Student: The target is a bacterial EndoU nuclease domain-containing protein from Alphaproteobacteria.

Target sequence: MAKEKPKDSIIAVRIAGGVRFAATAQNHIMLGDSTNGPGAHTGLHSFNVAAGQYPTRTVNITEHDSRVNDIYTASVSLRGGKAPKVSSFFPSDMDWNAIKAAITEAWEDCQIYAPQSEIYRQMMAKYNLGMCGMATIAGQRIWIGSMKSGKGPNGIETAFPAVNNKFN

Starting nanobody, numbered sequentially: EVQLQASGGGLVQAGGSLRLSCAASRSLSDLLKMGWYRQAPGKQRELVASIFNSGSTSYPDSVKGRFAISRDNAENTVYLQMNSLKPEDTAVYYCNTFTKTGRNFWGQGTQVTVSS

Structure prediction before any mutation:
Amino acid sequence: MAKEKPKDSIIAVRIAGGVRFAATAQNHIMLGDSTNGPGAHTGLHSFNVAAGQYPTRTVNITEHDSRVNDIYTASVSLRGGKAPKVSSFFPSDMDWNAIKAAITEAWEDCQIYAPQSEIYRQMMAKYNLGMCGMATIAGQRIWIGSMKSGKGPNGIETAFPAVNNKFN
Amino acid sequence: EVQLQASGGGLVQAGGSLRLSCAASRSLSDLLKMGWYRQAPGKQRELVASIFNSGSTSYPDSVKGRFAISRDNAENTVYLQMNSLKPEDTAVYYCNTFTKTGRNFWGQGTQVTVSS
């Protein structure tokens, strides 16, 4: 059962260096979700070299990040060609622990700077994000975003990198 | 279901060059990307070059300008040209690929030793 997520930036100071992830986050981010119905797809933000099989999807790259080319957006199709979805992807050499570390860095960055920086608030508003912060990936400062505000008790369920400073 | 055969490693003096090859058992058009990784003793495996089916390439700063990845679609082979080699480039080099369905496969390693 998922635990209540902290909703207060002061509580973020108590847990500095740690971010709570939902029990489903690893599978959602690393493998993606699908419904049994055609055209439905959520998640999938990694093709990590140590990850498991992804048998039901086809991926076609649409844009590479100009600073870190192994960050990219891709059109992801379920088998059968239904309703593709664009997702952004972390570099393939980042395993789950590395991705968690990057998301944690971005979450802490967001807690520190979003209250005092209009740019962070503008990014979250423009892309309808519950969290948006920066992390260092391959020596570059990369925006990482999450759809979830403080609505759920489950911790972070998803997160994804920006490509060329944009979220899809 | 993708076999990768890496070759071309060896001993070379600093400042020299080597070319690694990675032959794939499937058409490169079926693959999303191919890459070269290396692992030195006591270190974690690190990416040194990748090439996507789009032709886009990526390199870390430690090899940028010295290493070049390329492909030959007719031979289903990806190459890593390594120039201006340094003792720090000494490692076992592995090729890796992702298919368009997100499965990945590794080749056997090939040793590169750069003497000072």

Every structure and outcome here is a computed prediction, with no binding measured.

Quick sanity check on tryptophan in place of the binder's Lys100 and threonine in place of Arg103: gain, loss, or wash?

Tutor: A predicted loss, so the starting sequence remains the working design. In CDR3, Lys100 makes a backbone-to-backbone hydrogen bond with target Val59, while Arg103 grazes target Gln53 and Tyr54. The variant has no reliable placement, and neither mutation can be blamed separately.

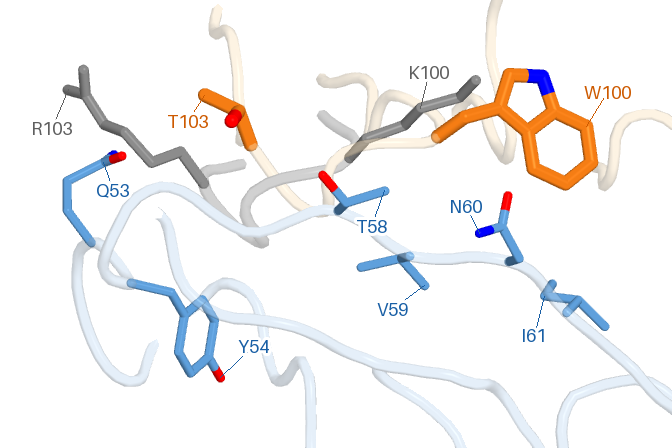
Tryptophan in place of Lys100 and threonine in place of Arg103, with old side chains gray, new ones orange, and target residues including Gln53, Tyr54 and Val59 blue. These views use one predicted model apiece and draw its polar contacts as dashes; a bond that most other predictions lack is treated as absent in the text.

Student: Is the variant with phenylalanine in place of Leu32 and lysine in place of Phe52 going to bind worse?

Tutor: Yes, worse in the prediction. Leu32 in CDR1 rests against target Phe47, Val59 and Ile61, and Phe52 in CDR2 against target Ile61, His64, Asp70 and Tyr72. The new contacts are uncertain, but added bulk or charge may disturb this largely hydrophobic packing.

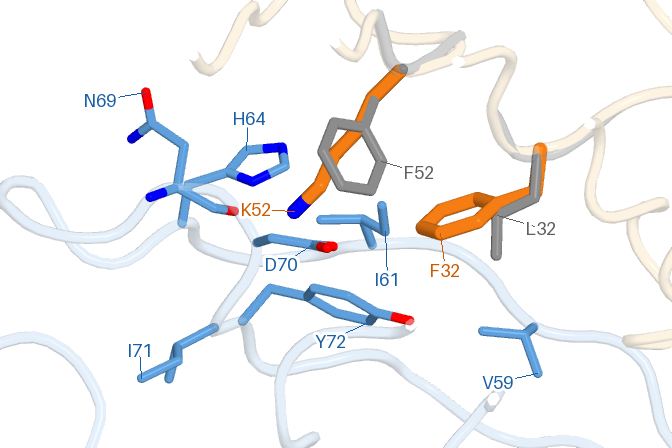
Phenylalanine in place of Leu32 and lysine in place of Phe52, overlaid on the earlier pose near target Val59, Ile61 and Tyr72.

Student: Will the target be bound less tightly with leucine in place of Ser54 and lysine in place of Ser58?

Tutor: Yes, less tightly, as modelled. In CDR2, Ser54 hydrogen-bonds to target His64, and Ser58 just reaches target Asp70. Losing the hydroxyl at 54 could matter, though the paired mutations and an uncertain pose leave that open.

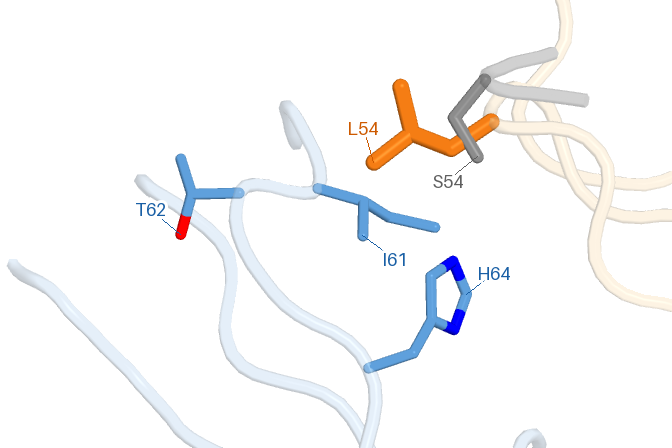
Leucine in place of Ser54, beside target Ile61 and His64.

Student: Would you keep or drop the variant with asparagine in place of Thr101?

Tutor: Either way; predicted binding hardly shifts, and Thr101 stays. This CDR3 threonine leans on target Arg57, whereas asparagine only skims the target from Pro55 to Thr58. That packing seems to contribute little.

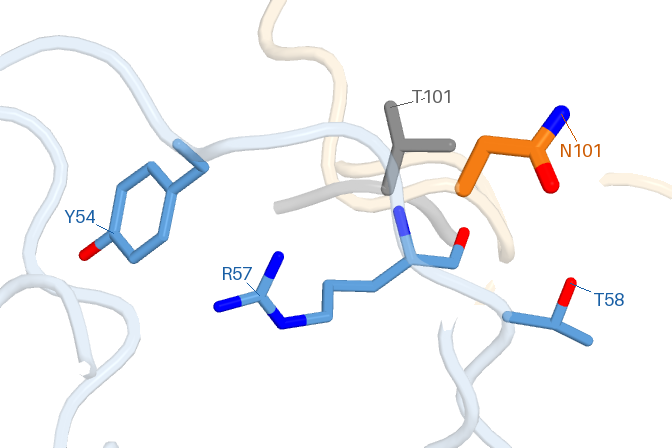
Asparagine in place of Thr101, near target Arg57 and Thr58.

Student: Aspartate in place of Ser54 and valine in place of Asn104: gain, loss, or wash?

Tutor: A computed loss. Asn104 in CDR3 lies against target Val49 and hydrogen-bonds to its backbone, a bond valine's side chain cannot make. Aspartate also puts a charge where serine bonds to target His64. Either could hurt, and no dependable pose emerges.

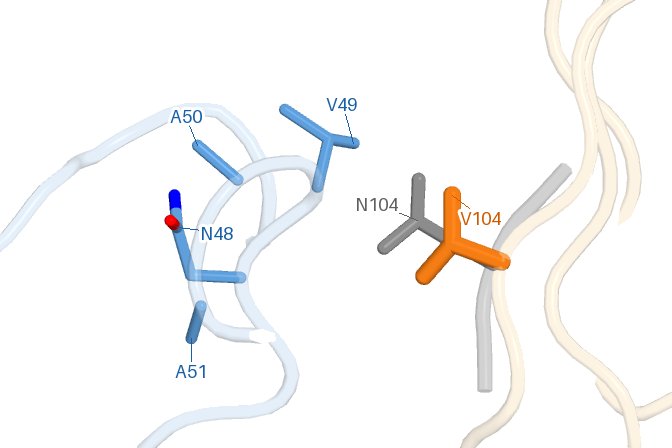
Valine in place of Asn104, beside target Asn48 and Val49.

Student: Is the variant with proline in place of Arg103 going to bind worse?

Tutor: Yes, it is predicted to, and its placement is unclear. Arginine's faint contacts with target Gln53 and Tyr54 hardly explain that. Proline restricts the backbone and removes its amide hydrogen, so it may distort CDR3.

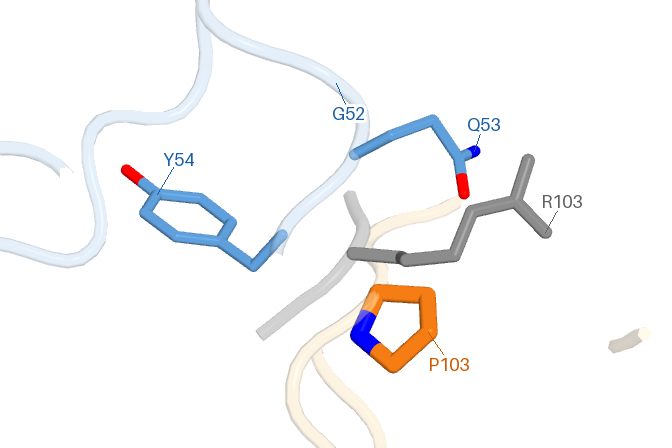
Proline in place of Arg103, near target Gly52, Gln53 and Tyr54.

Student: Will the target be held less tightly with glutamine in place of Arg103?

Tutor: No, about equally tightly in the model, so the working design keeps arginine. Glutamine brushes target Gln53, and binder Thr101 gains a backbone hydrogen bond with target Arg57. The positive charge at 103 appears dispensable.

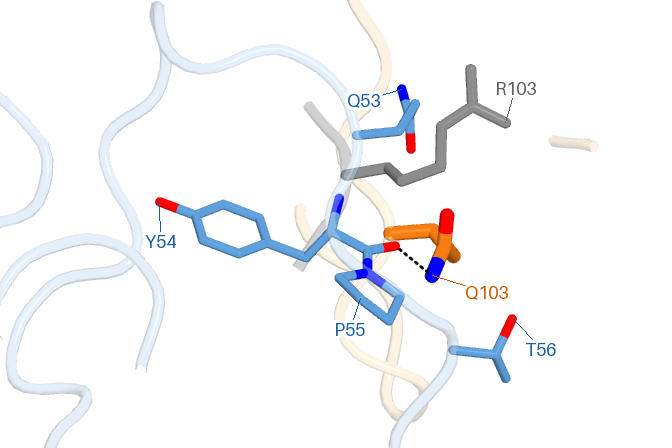
Glutamine in place of Arg103, near target Gln53 and Tyr54.

Student: Keep or drop arginine in place of Lys33 together with isoleucine in place of Phe98?

Tutor: Drop them; predicted binding suffers. Lys33 in CDR1 forms a salt bridge with target Asp70 and a hydrogen bond with target Ser92. Phe98 in CDR3 covers target Phe47, Asn48 and Val49. Arginine keeps the charge but changes its reach, and isoleucine lacks the flat ring. Either might spoil the fit, though the new contacts are unresolved.

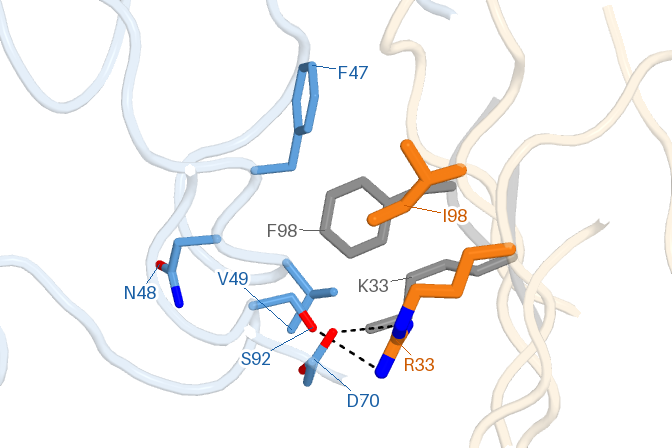
Arginine in place of Lys33 and isoleucine in place of Phe98, with target Phe47, Val49, Asp70 and Ser92.

Student: Quick check on asparagine in place of Lys100 and alanine in place of Asn104: gain, loss, or wash?

Tutor: A loss is expected, with no trustworthy pose. Lys100 bonds to target Val59 through backbone atoms, which asparagine also has. Alanine, however, cannot supply Asn104's side-chain bond to target Val49, a possible but unisolated cause.

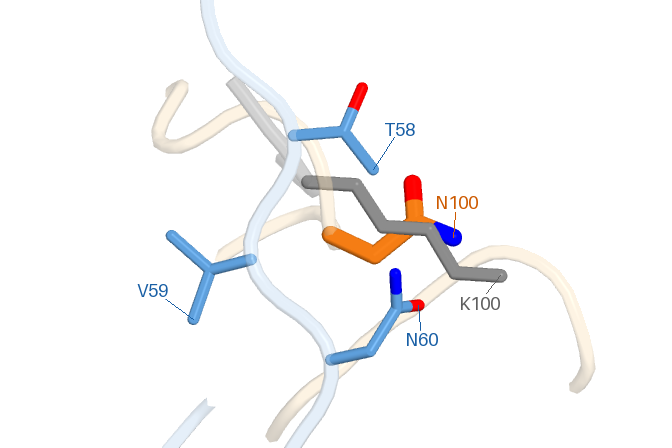
Asparagine in place of Lys100, beside target Thr58, Val59 and Asn60.

Student: Is binding going to be worse with lysine in place of Ser56 and arginine in place of Gly102?

Tutor: Yes, worse by prediction. Ser56 in CDR2 sits against target His64, and Gly102 in CDR3 lightly touches target Phe47 and Tyr54. The variant cannot be placed with confidence; long, charged side chains may crowd either site.

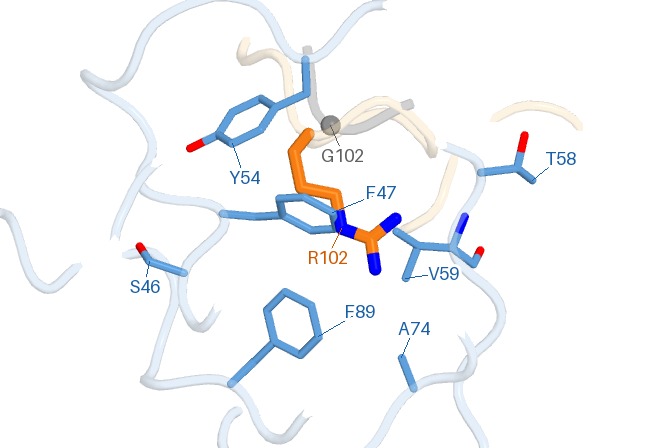
Arginine in place of Gly102, overlaid on the earlier pose near target Phe47, Tyr54 and Val59.

Student: Will the target be bound less tightly with valine in place of Ser54 and arginine in place of Lys100?

Tutor: Yes, less tightly, as computed. Valine lacks serine's hydroxyl for bonding to target His64, while arginine brings a bulkier charged tip near target Val59. Without a settled pose, either explanation is tentative.

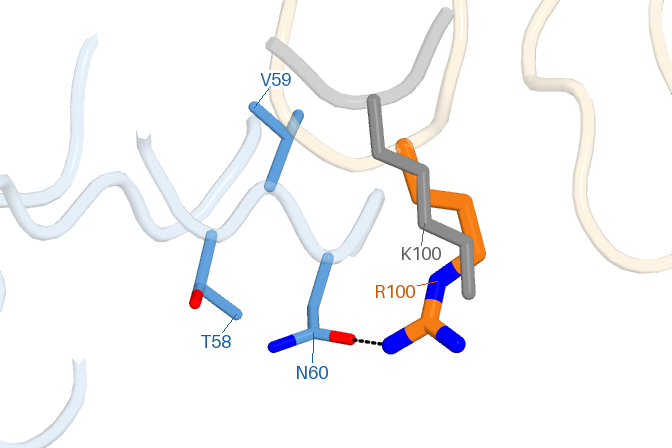
Arginine in place of Lys100, beside target Thr58, Val59 and Asn60.

Student: Would you keep or drop the variant with tyrosine in place of Asn104?

Tutor: Keep it; predicted binding improves greatly, and this becomes the working design. The hydrogen bond moves from the backbone of target Val49 to that of Phe47, and the ring lies against both residues. Tyrosine probably suits this patch by combining a broad hydrophobic face with a polar tip. The gain comes even though binder Leu32 loses its packing with target Phe47, and binder Ser54 and Ser56 lose their respective bond and packing with target His64.

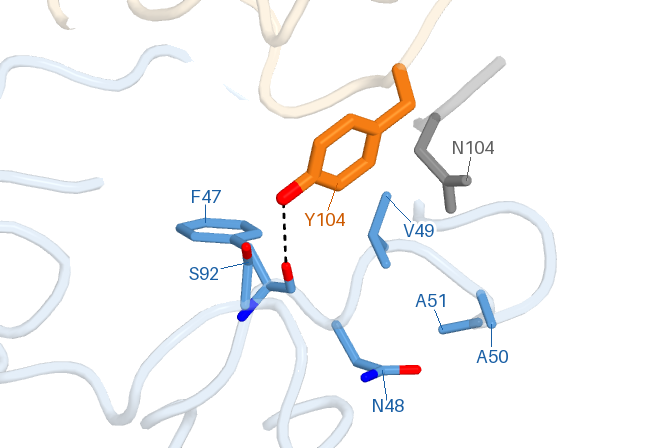
Tyrosine in place of Asn104, with target Phe47, Asn48 and Val49.

Student: Leucine in place of Lys33 and glutamate in place of Ser54: gain, loss, or wash?

Tutor: A large predicted loss, with no reliable placement. Leucine can form neither the salt bridge to target Asp70 nor the side-chain bond to target Ser92. That is a plausible cause, but glutamate also adds length and charge where Ser54 now only grazes target His64.

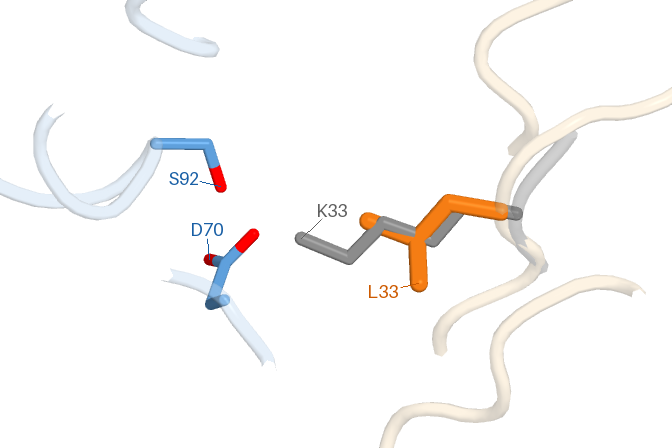
Leucine in place of Lys33, overlaid on the earlier pose with target Asp70 and Ser92.

Student: Is the variant with leucine in place of Ser56 going to bind worse?

Tutor: Yes, far worse in the model. In the working design, Ser56 nestles against target Asn69. Leucine's contacts are uncertain, but this lone mutation suggests the site poorly accommodates a large hydrophobic group.

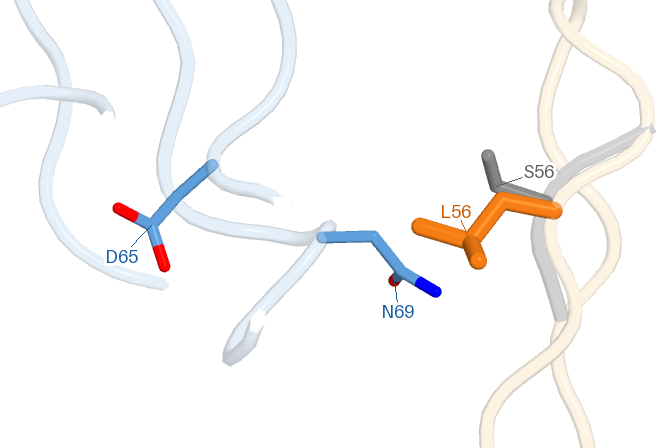
Leucine in place of Ser56, overlaid on the earlier pose near target Asp65 and Asn69.

Student: Will the target be held less tightly with proline in place of Arg103 and glycine in place of Tyr104?

Tutor: Yes, far less tightly by prediction, and the pose is unresolved. Arg103 only skims target Gln53 and Thr56, but proline there is already unfavorable alone. Glycine removes the ring and hydroxyl that engage target Phe47 and Val49, so both mutations probably contribute.

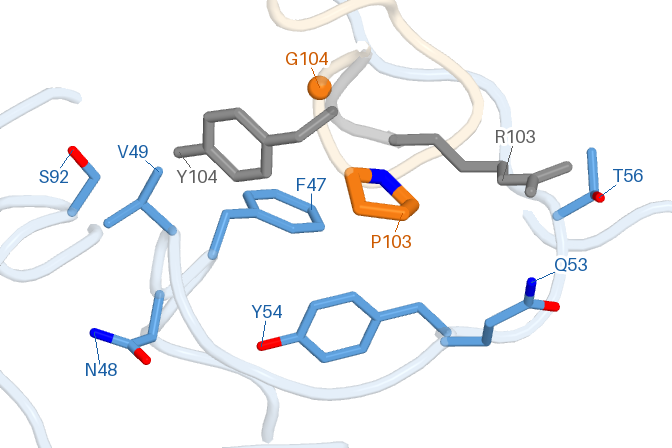
Proline in place of Arg103 and glycine in place of Tyr104, overlaid on the earlier pose near target Phe47, Val49 and Gln53.

Student: Would you keep or drop isoleucine in place of Ser56?

Tutor: Drop it; modelled binding suffers badly. Serine's fit against target Asn69 gives way to no clear arrangement. Isoleucine branches differently from leucine yet fares similarly, which points toward size as the problem.

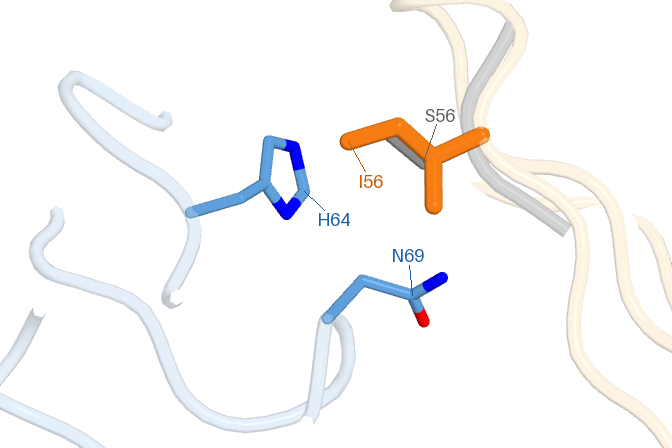
Isoleucine in place of Ser56, overlaid on the earlier pose near target His64 and Asn69.

Student: Quick check on threonine in place of Ser54 and alanine in place of Ser56: gain, loss, or wash?

Tutor: A predicted gain, and both enter the working design. Where Ser54 merely grazes target His64, Thr54 hydrogen-bonds to it and presses against both it and target Ile61. Ala56 keeps the contact with target Asn69 and adds His64. Threonine's extra methyl may add packing while its hydroxyl bonds, and alanine seems small enough to fit, but their contributions cannot be separated.

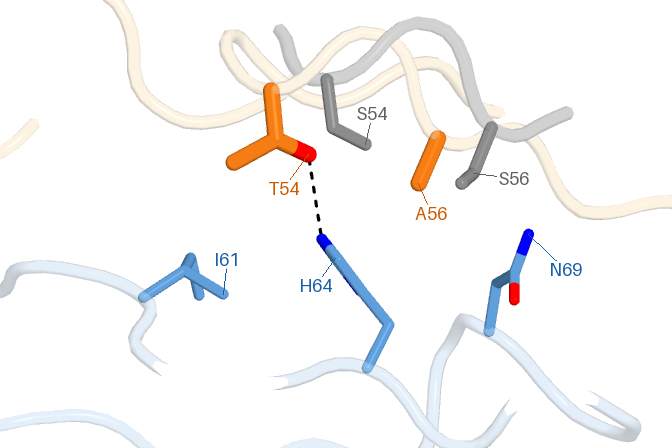
Threonine in place of Ser54 and alanine in place of Ser56, with target Ile61, His64 and Asn69.

Student: Is the variant with leucine in place of Lys100 and serine in place of Arg103 going to bind worse?

Tutor: No, better as computed, so both are carried forward. Leu100 trades the backbone bond with target Val59 for packing against it, and its backbone bonds to target Thr56. Ser103 stays peripheral, brushing target Gly52 as well as Gln53. Elsewhere, binder Phe98 gains packing with target Tyr54, while the backbones of binder Gly102 and Tyr104 bond to target Thr56 and Gly52, respectively. CDR3 seems to settle more closely, though neither mutation alone can take the credit.

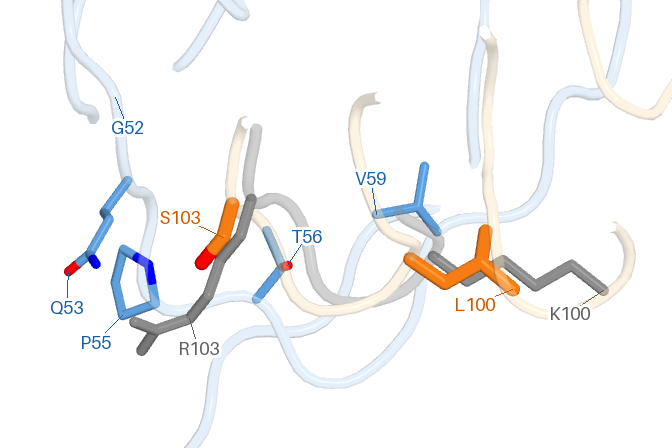
Leucine in place of Lys100 and serine in place of Arg103, with target Gly52, Gln53, Thr56 and Val59.

Student: Which design comes out best overall?

Tutor: The one carrying Thr54, Ala56, Leu100, Ser103 and Tyr104. It is predicted to bind far better than the start, with a confidently modelled interface.

Its sequence: EVQLQASGGGLVQAGGSLRLSCAASRSLSDLLKMGWYRQAPGKQRELVASIFNTGATSYPDSVKGRFAISRDNAENTVYLQMNSLKPEDTAVYYCNTFTLTGSYFWGQGTQVTVSS

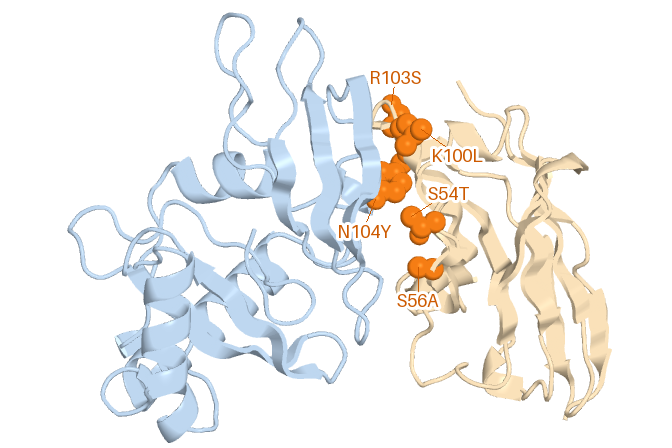
The whole final complex, with the target pale blue, the binder pale orange, and side chains that differ from the start as orange spheres.

Student: What does this target want from a binder?

Tutor: The predictions favor aromatic cover over target Phe47 and Val49. Binder Tyr104, which also hydrogen-bonds there, has the clearest support, alongside Phe98 and framework Trp106. Binder Leu32, Phe52 and Leu100 supply hydrophobic packing around target Val59 and Ile61, and binder Lys33 pairs its charge with target Asp70. Near target His64 and Asn69, the favored combination is a compact hydroxyl-bearing residue at binder position 54 and a small one at 56.

The predictions disfavor bulk at 56 and proline at 103, a position that accepts glutamine or serine. They also suggest avoiding the loss of the charge at 33, the hydroxyl at 54, or the rings at 52, 98 and 104, though those removals are seen only in paired mutations.